A binder for this site on a Sphingomonas response regulator transcription factor had to cover greasy side chains while accommodating the charged and polar groups between them. The target's Val96, Met99 and Val186 offered nonpolar surface, but Arg100, Arg156, Gln157 and His187 lay alongside, and burying such groups without partners is costly.

The target sequence: MGDRFHAGLVADSHPLYRRGLASMIVKCFGAIAIHETASFSDALTTVSRNPNIKIAAIDLGLPDLLVWGGLGALAERSSQLRIVAIAPVADCKTVVDAMRAGAASVVAKDVTSTEMEDAFRRVATGEAYVPLAMQESPIEILPGKLAKNNNPLTTRQYEVLKLLAAGRSNKQIASDLTISEGTVKVHIAAAFRILGVHNRVNAAAALHREMQHVFA

The starting binder, a helical miniprotein: SLKELKNKILLEKAREIFYKLMQIYLKTGNQEAKDVAISFFELVYENPKDNEIIEEAISNAEEAIKALQ

Structure prediction before any mutation:
């Protein structure tokens, strides 16, 4: 258990909350050294300089988060880093955006101490955590982008839709990508909802329109 | 109502499915487990009252879990 997480990072601009969160992580993880930063830029530097950091709890409310490339910039610095996003509220868009940006877990700030502790005990045993209940998504709680780029589809969703648009069956797509047919079906259904389409023909047309715009 | 009770059961099962997918990713580094976990969570929690979508998503994700284990 402790061998997976020799060092960790907590990034939060609020000094008392940050100290409290760091203390809770030490309690849940045991023998772990915690680095504390008050900004996202310092978190990036700290991870780059300390490759033994294997877990980072990042407050999504950090003012400089998006200026420095969001959670994706941190994920690029260390492929073995487990990112726990600390969200102001638990809503579906924030959870999805955080996971797409590279978070493995999302913990809401507005939960009780007991709930927060339970979340970090799960993370300490190697589990993922997401909130049990979701609030409706406020449209502008975050500036809208936790991901590295503004792409509405994940890389895998895009790959699946490209093959679908080329006329491949679910079985052929599964074979082409070396994944299960169940995985293909999950990706297709999610991508259809993102594009607002209900069938393969309309999905192909929608993807074609998206391909006419350069993804940033 | 009966639809609301079924919805609660399905959402709890969906959360367990998500945790299983993320556990596979965290234990093995299998990026596909994370990718399907994201698509699954997105599908379910952006359609939280559509029992047919959730039920189908659960069935497909269970097939994916079997293949990933």
């Amino acid at each position: 258990m402790g061998d997976r997480f020799h060092a960790g990072l907590v990034a939060d601009s609020h000094p008392l909350y940050r100290r409290g969160l760091a203390s809770m992580i030490v309690k849940c993880f045991g023998a772990i050294a915690i680095h504390e930063t008050a900004s996202f830029s310092d978190a990036l530097t700290t991870v780059s300089r300390n490759p033994n950091i294997k877990i980072a709890a990042i407050d999504l409310g950090l003012p400089d988060l998006l200026v420095w490339g969001g959670l994706g910039a941190l994920a690029e610095r260390s492929s073995q880093l487990r990112i726990v996003a600390i969200a102001p509220v638990a809503d579906c868009k924030t959870v999805v955006d955080a996971m797409r940006a590279g978070a493995a877990s999302v913990v809401a700030k507005d939960v009780t101490s007991t709930e927060m502790e339970d979340a970090f005990r799960r993370v300490a045993t190697g589990e993922a955590y997401v909130p049990l209940a979701m609030q409706e998504s406020p449209i502008e709680i975050l500036p809208g982008k936790l991901a590295k780029n503004n792409n509405p589809l994940t890389t895998r969703q895009y790959e699946v839709l490209k093959l679908l648009a080329a006329g491949r069956s679910n079985k052929q797509i599964a074979s082409d990508l070396t994944i299960s047919e169940g995985t293909v079906k999950v990706h297709i259904a999610a991508a259809f909802r993102i594009l607002g389409v209900h069938n393969r023909v309309n999905a192909a047309a929608a993807l074609h329109r998206e391909m006419q715009h350069v993804f940033a | 109502s009966l639809k609301e009770l079924k919805n609660k059961i399905l959402l709890e099962k969906a959360r367990e499915i998500f945790y299983k997918l993320m556990q596979i990713y965290l234990k093995t580094g299998n990026q596909e487990a994370k990718d399907v976990a994201i698509s699954f969570f997105e599908l379910v929690y952006e359609n939280p009252k559509d029992n047919e979508i959730i039920e189908e998503a659960i069935s497909n994700a269970e097939e994916a879990i079997k293949a990933l284990q």

The binder has 69 residues, so every higher-numbered residue here belongs to the target. Its second helix made most of the starting contacts, flanked by the first and third. All structures and changes in binding were computed, and none was checked by experiment. Each trial was made on the best design so far, the working design, and judged against it.

The first trial, Asp35Glu + Val36Pro + Leu43His, was predicted to be severely damaging. No reliable binding pose emerged. Val36 had rested on the target's Thr183, and Leu43 on Ala189 and Ala190. Proline probably disrupted the second helix, and histidine is a polar substitute for leucine against methyl groups.

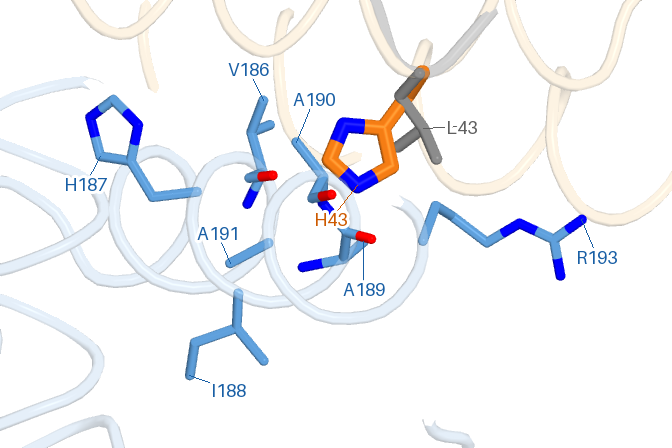
Leu43His overlaid on the earlier pose near Ala189, Ala190 and Arg193, with the old side chain gray, the new one orange and target residues blue. Each close-up shows one of several predicted models, with close polar atoms joined by dashes; some don't hold up in repeat predictions, and the text doesn't count them.

Glu32Ala + Val36Pro + Ala57Gly also scored far below the working design, with no dependable pose. Alanine could not replace Glu32's salt bridge to Arg156 or its hydrogen bond to His187. Proline and glycine likely weakened the second and third helices as well.

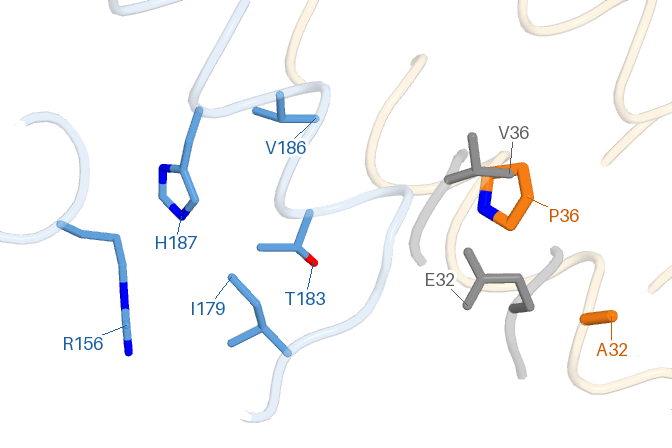
Glu32Ala and Val36Pro near the target's Arg156, Thr183 and His187.

With Glu32His + Asp35Ser + Glu42Asp, predicted affinity was lower and the pose uncertain. Two acids beside Arg156 were gone, and the shorter Asp42 may have struggled to reach Glu42's partners, Arg100 and Gln157.

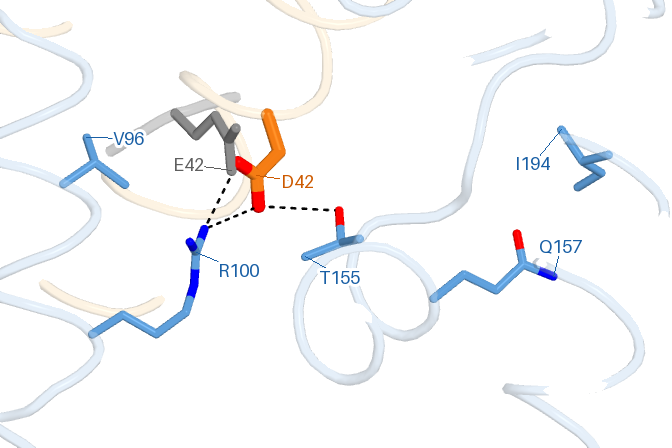
Glu42Asp near the target's Arg100 and Gln157.

Phe40Ala + Ala57Lys + Glu63Lys was predicted to be strongly deleterious. The binder found no convincing placement. Phe40 and Ala57 had only grazed Val186, so changing them may have disturbed the binder's own packing. Lys63 would have removed a like-charge encounter with Glu181, but put a positive charge near Lys185.

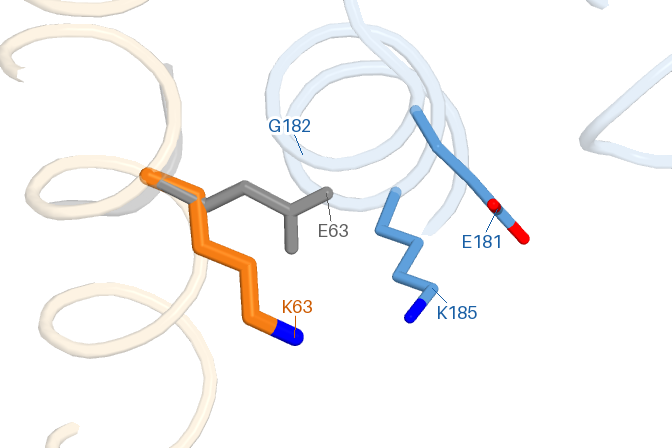
Glu63Lys overlaid on the earlier pose beside the target's Glu181, Gly182 and Lys185.

Met22Leu + Glu42Gln was predicted to be advantageous and became the working design. Met22 had made no consistent contact, whereas Leu22 settled against the target's Met99. Gln42 gave up the Arg100 salt bridge but kept the Gln157 hydrogen bond and touched Ile194. The added nonpolar contact may have outweighed the lost charge pair.

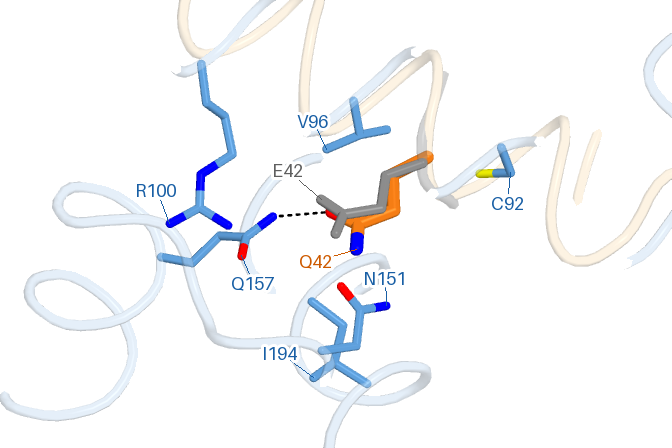
Glu42Gln among the target's Arg100, Gln157 and Ile194.

For Phe18Asp + Asn60Glu, predicted affinity was much lower, and no pose could be trusted. Phe18 had no persistent target contact then, so replacing its ring with a charge may have harmed the binder's fold. Asn60 had lain against Gly182 and Lys185, where glutamate might find a partner but would also approach Glu181.

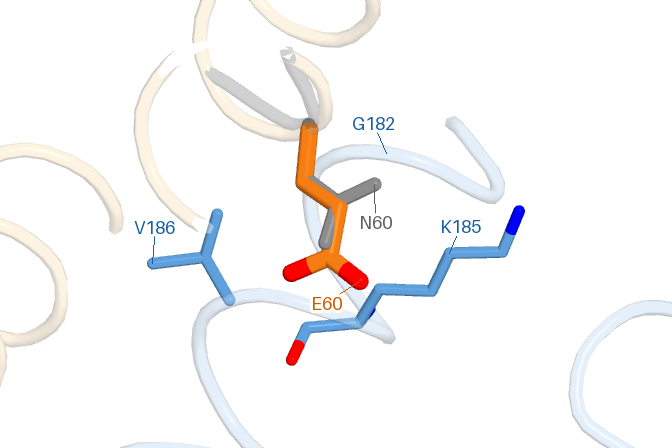
Asn60Glu overlaid on the earlier pose near the target's Gly182, Lys185 and Val186.

Arg15Lys + Leu26Met + Gln42Glu scored above the working design and replaced it. Lys15 formed a salt bridge with Glu136, where arginine had made no lasting contact. Met26 lay along Tyr129, Val130 and Leu132 instead of Ala128. Glu42 recovered Arg100, and the binder's Glu63 paired with Lys185. Any of these could have contributed.

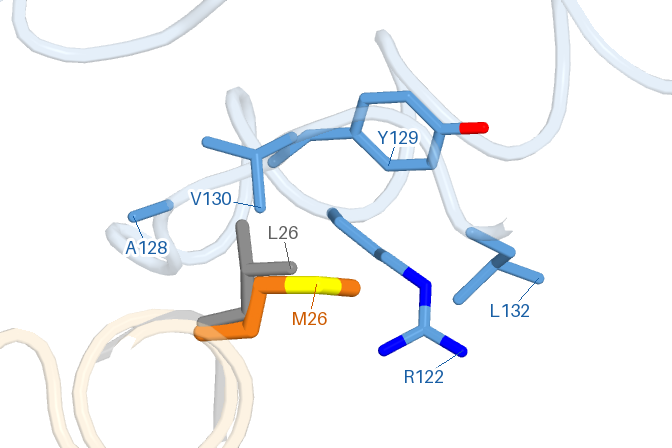
Leu26Met beside target residues Ala128 to Val130 and Leu132, with the old binder overlaid on the new pose.

Met26Lys + Asp35Glu + Tyr45Val was predicted to be damaging. Lys26 kept Tyr129 and Leu132 but lost Val130, bringing a charge to a largely nonpolar loop. Val45 left Lys93, where tyrosine had rested, and only brushed Ile139. Glu35 still lay against Arg156, but the Glu63 salt bridge disappeared.

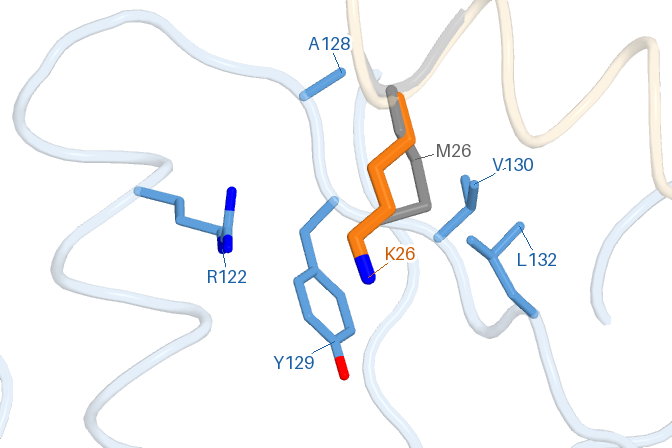
Met26Lys beside the target's Tyr129, Val130 and Leu132.

Lys34Met + Ser39Ala + Phe41Arg scored far below the working design. The binder shifted, and Leu22 came away from Met99 and Val130. Ala39 lacked the hydroxyl that had bonded to Gln157 and His187. Arg41 kept Val96 but lost Cys92 and Lys93, plausibly because a flexible cation is a poor substitute for a ring there. Met34 stayed on Met99 without lysine's hydrogen bond to the Ala103 backbone.

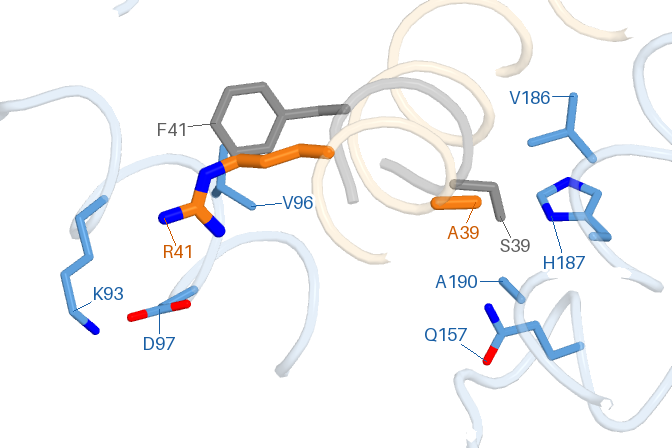
Phe41Arg and Ser39Ala near the target's Lys93, Val96, Gln157 and His187.

Lys15Leu + Met26Leu gave a much lower predicted affinity. Leu15 forfeited the Glu136 salt bridge and scarcely reached Cys92. Leu26 kept all of methionine's neighbors and added Ala128. That made position 15 the likelier cause, although the contacts hardly explained so large a drop.

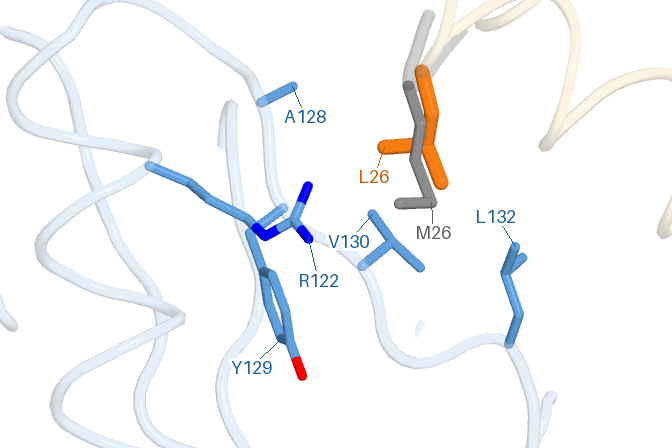
Met26Leu beside the target's Ala128, Tyr129, Val130 and Leu132.

Tyr19His + Glu32Leu + Lys34Asn was predicted to be highly deleterious, leaving no credible pose. Leu32 could not accept hydrogen bonds at a site bordered by Arg156, Thr183 and His187. His19 and Asn34 probably offered less nonpolar surface to Met134 and Met99, respectively.

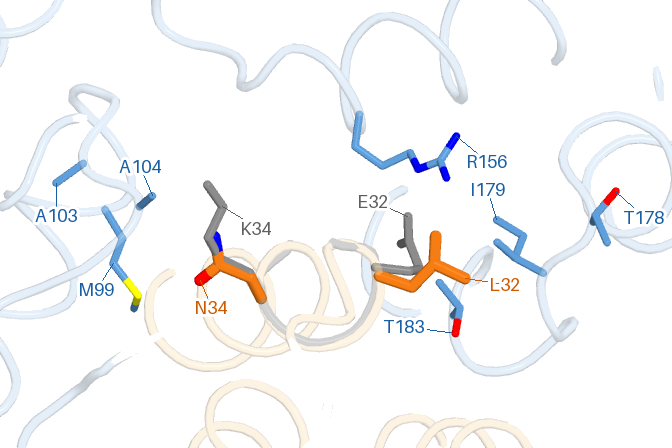
Glu32Leu and Lys34Asn near the target's Met99, Ala103, Arg156 and Thr183.

Lys15Glu + Tyr19Val + Lys34Leu scored below the working design. Glu15 made no stable contact, as might be expected of an acid facing Glu136. The smaller Val19 lost Met134 and just skimmed Leu132. Leu34 held Met99 without the backbone hydrogen bond, while Leu22 and Ile38 slipped off Met99 and Val96, respectively.

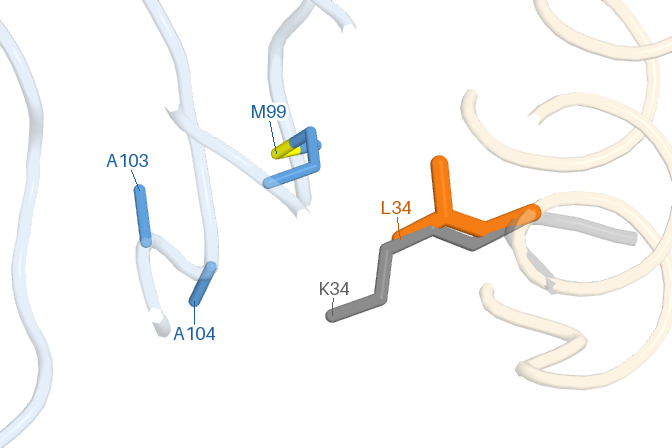
Lys34Leu beside the target's Met99, Ala103 and Ala104.

Phe41Glu + Ala61Trp was predicted to be very damaging. Like arginine before it, Glu41 retained only Val96, suggesting that this patch preferred a ring to either charge. Trp61 made no more of Val186 than alanine had, and its bulk may have strained the bundle. Ile38 lost Val96, and Leu43 lost Arg193.

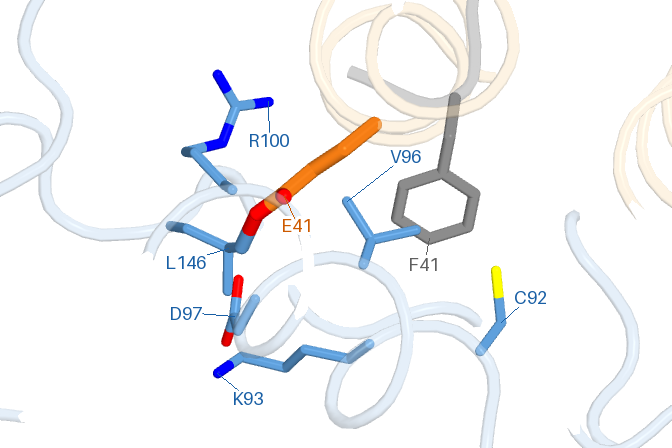
Phe41Glu near the target's Cys92, Lys93 and Val96.

With Met26Trp + Ser39Phe, predicted affinity fell steeply. Phe39 pressed against Gln157, His187 and Ala190 but could not reproduce serine's hydrogen bonds. Trp26 lay on Ala104, Ser105 and Ala128, and the binder's Tyr25 lost its bond to the Ala104 backbone. The whole binder moved, perhaps to make room for the two rings.

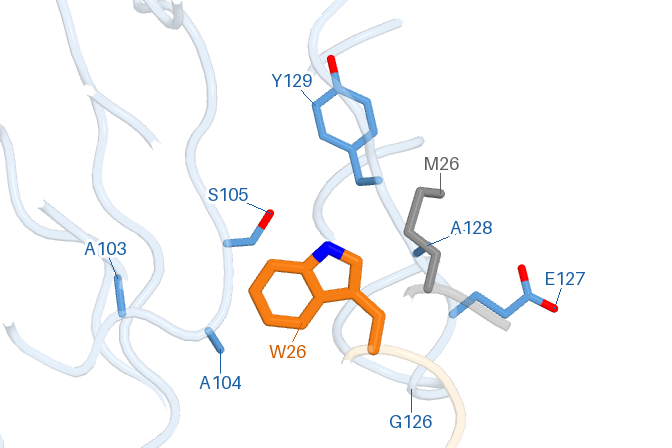
Met26Trp near the target's Ala104, Ser105 and Ala128.

Met26Ala + Asn30Ser + Lys34His was predicted to be beneficial and was carried forward. Ala26 only skimmed the loop that methionine had covered, and position 30 remained clear of the target. His34 kept Met99 but not the Ala103 bond, so neither that bond nor bulk at 26 appeared essential. The gain may have come from better seating: Tyr19 reached Cys92, Tyr25 reached Met99, and Glu32 exchanged its Arg156 salt bridge for a hydrogen bond to the Ser180 backbone.

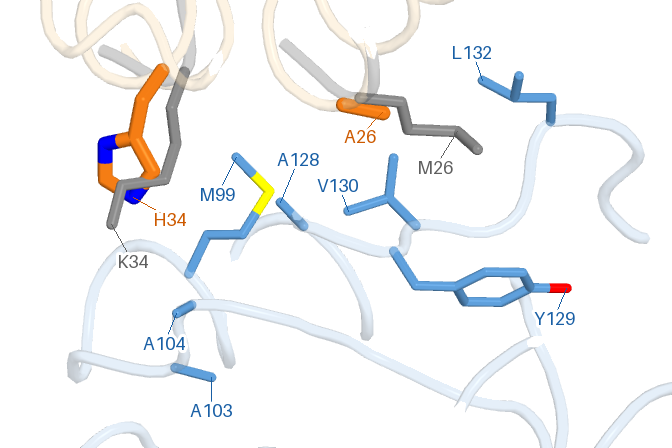
Met26Ala and Lys34His near the target's Met99, Ala103, Ala128 and Val130.

Asp35Glu + Ser39Lys + Phe41Tyr scored far below the working design. The binder shifted, with Glu35 losing Arg156 and Lys39 holding none of serine's contacts. Glu32 also let go of Ile179 and Ser180. Tyr41 preserved phenylalanine's contacts, and Glu35 had reached Arg156 in an earlier trial, so the long, charged Lys39 was the likeliest cause.

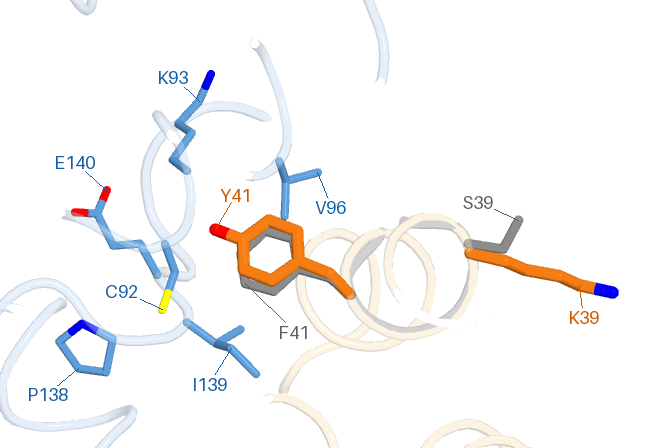
Phe41Tyr and Ser39Lys with the target's Cys92, Lys93 and Val96, the old binder overlaid on the new pose.

The best design overall carried Arg15Lys + Met22Leu + Leu26Ala + Asn30Ser + Lys34His, with Glu42 restored. It had a confidently modelled interface and a far higher predicted affinity than the start.

Its sequence: SLKELKNKILLEKAKEIFYKLLQIYAKTGSQEAHDVAISFFELVYENPKDNEIIEEAISNAEEAIKALQ

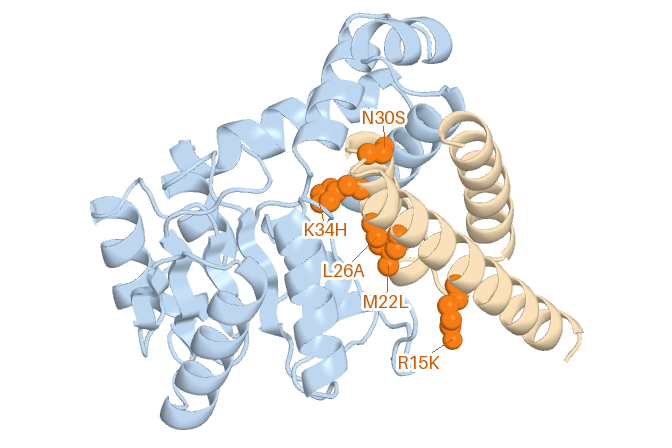
The final complex, with the target pale blue, the binder pale orange and side chains that differ from the start as orange spheres.

Because swaps always came in groups, each positional preference remains an inference. The predictions favored nonpolar cover over the target's Cys92, Val96, Met99 and Val130, supplied by the binder's Phe18, Tyr19, Leu22, Tyr25, Ile38 and an aromatic ring at 41. They also favored aliphatic side chains at 36 and 43, against Thr183, Val186, Ala189 and Ala190.

The polar positions suited particular lengths and bonding groups: a small hydroxyl at 39 for Gln157 and His187, and glutamate at 32 for Ser180 and Thr183. Glu42 reached Arg100 and Gln157, though glutamine also served, while Asp35 lay on Arg156 and Glu63 paired with Lys185. Alanine sufficed at 26, and histidine at 34. Lysine was favored at 15, although its salt bridge was not among the final contacts.

The predictions argued against proline or glycine within the helices, charge at 18 or 41, tryptophan at 26 or 61, stripping the carboxylate from 32, and any of the replacements tried for Ser39.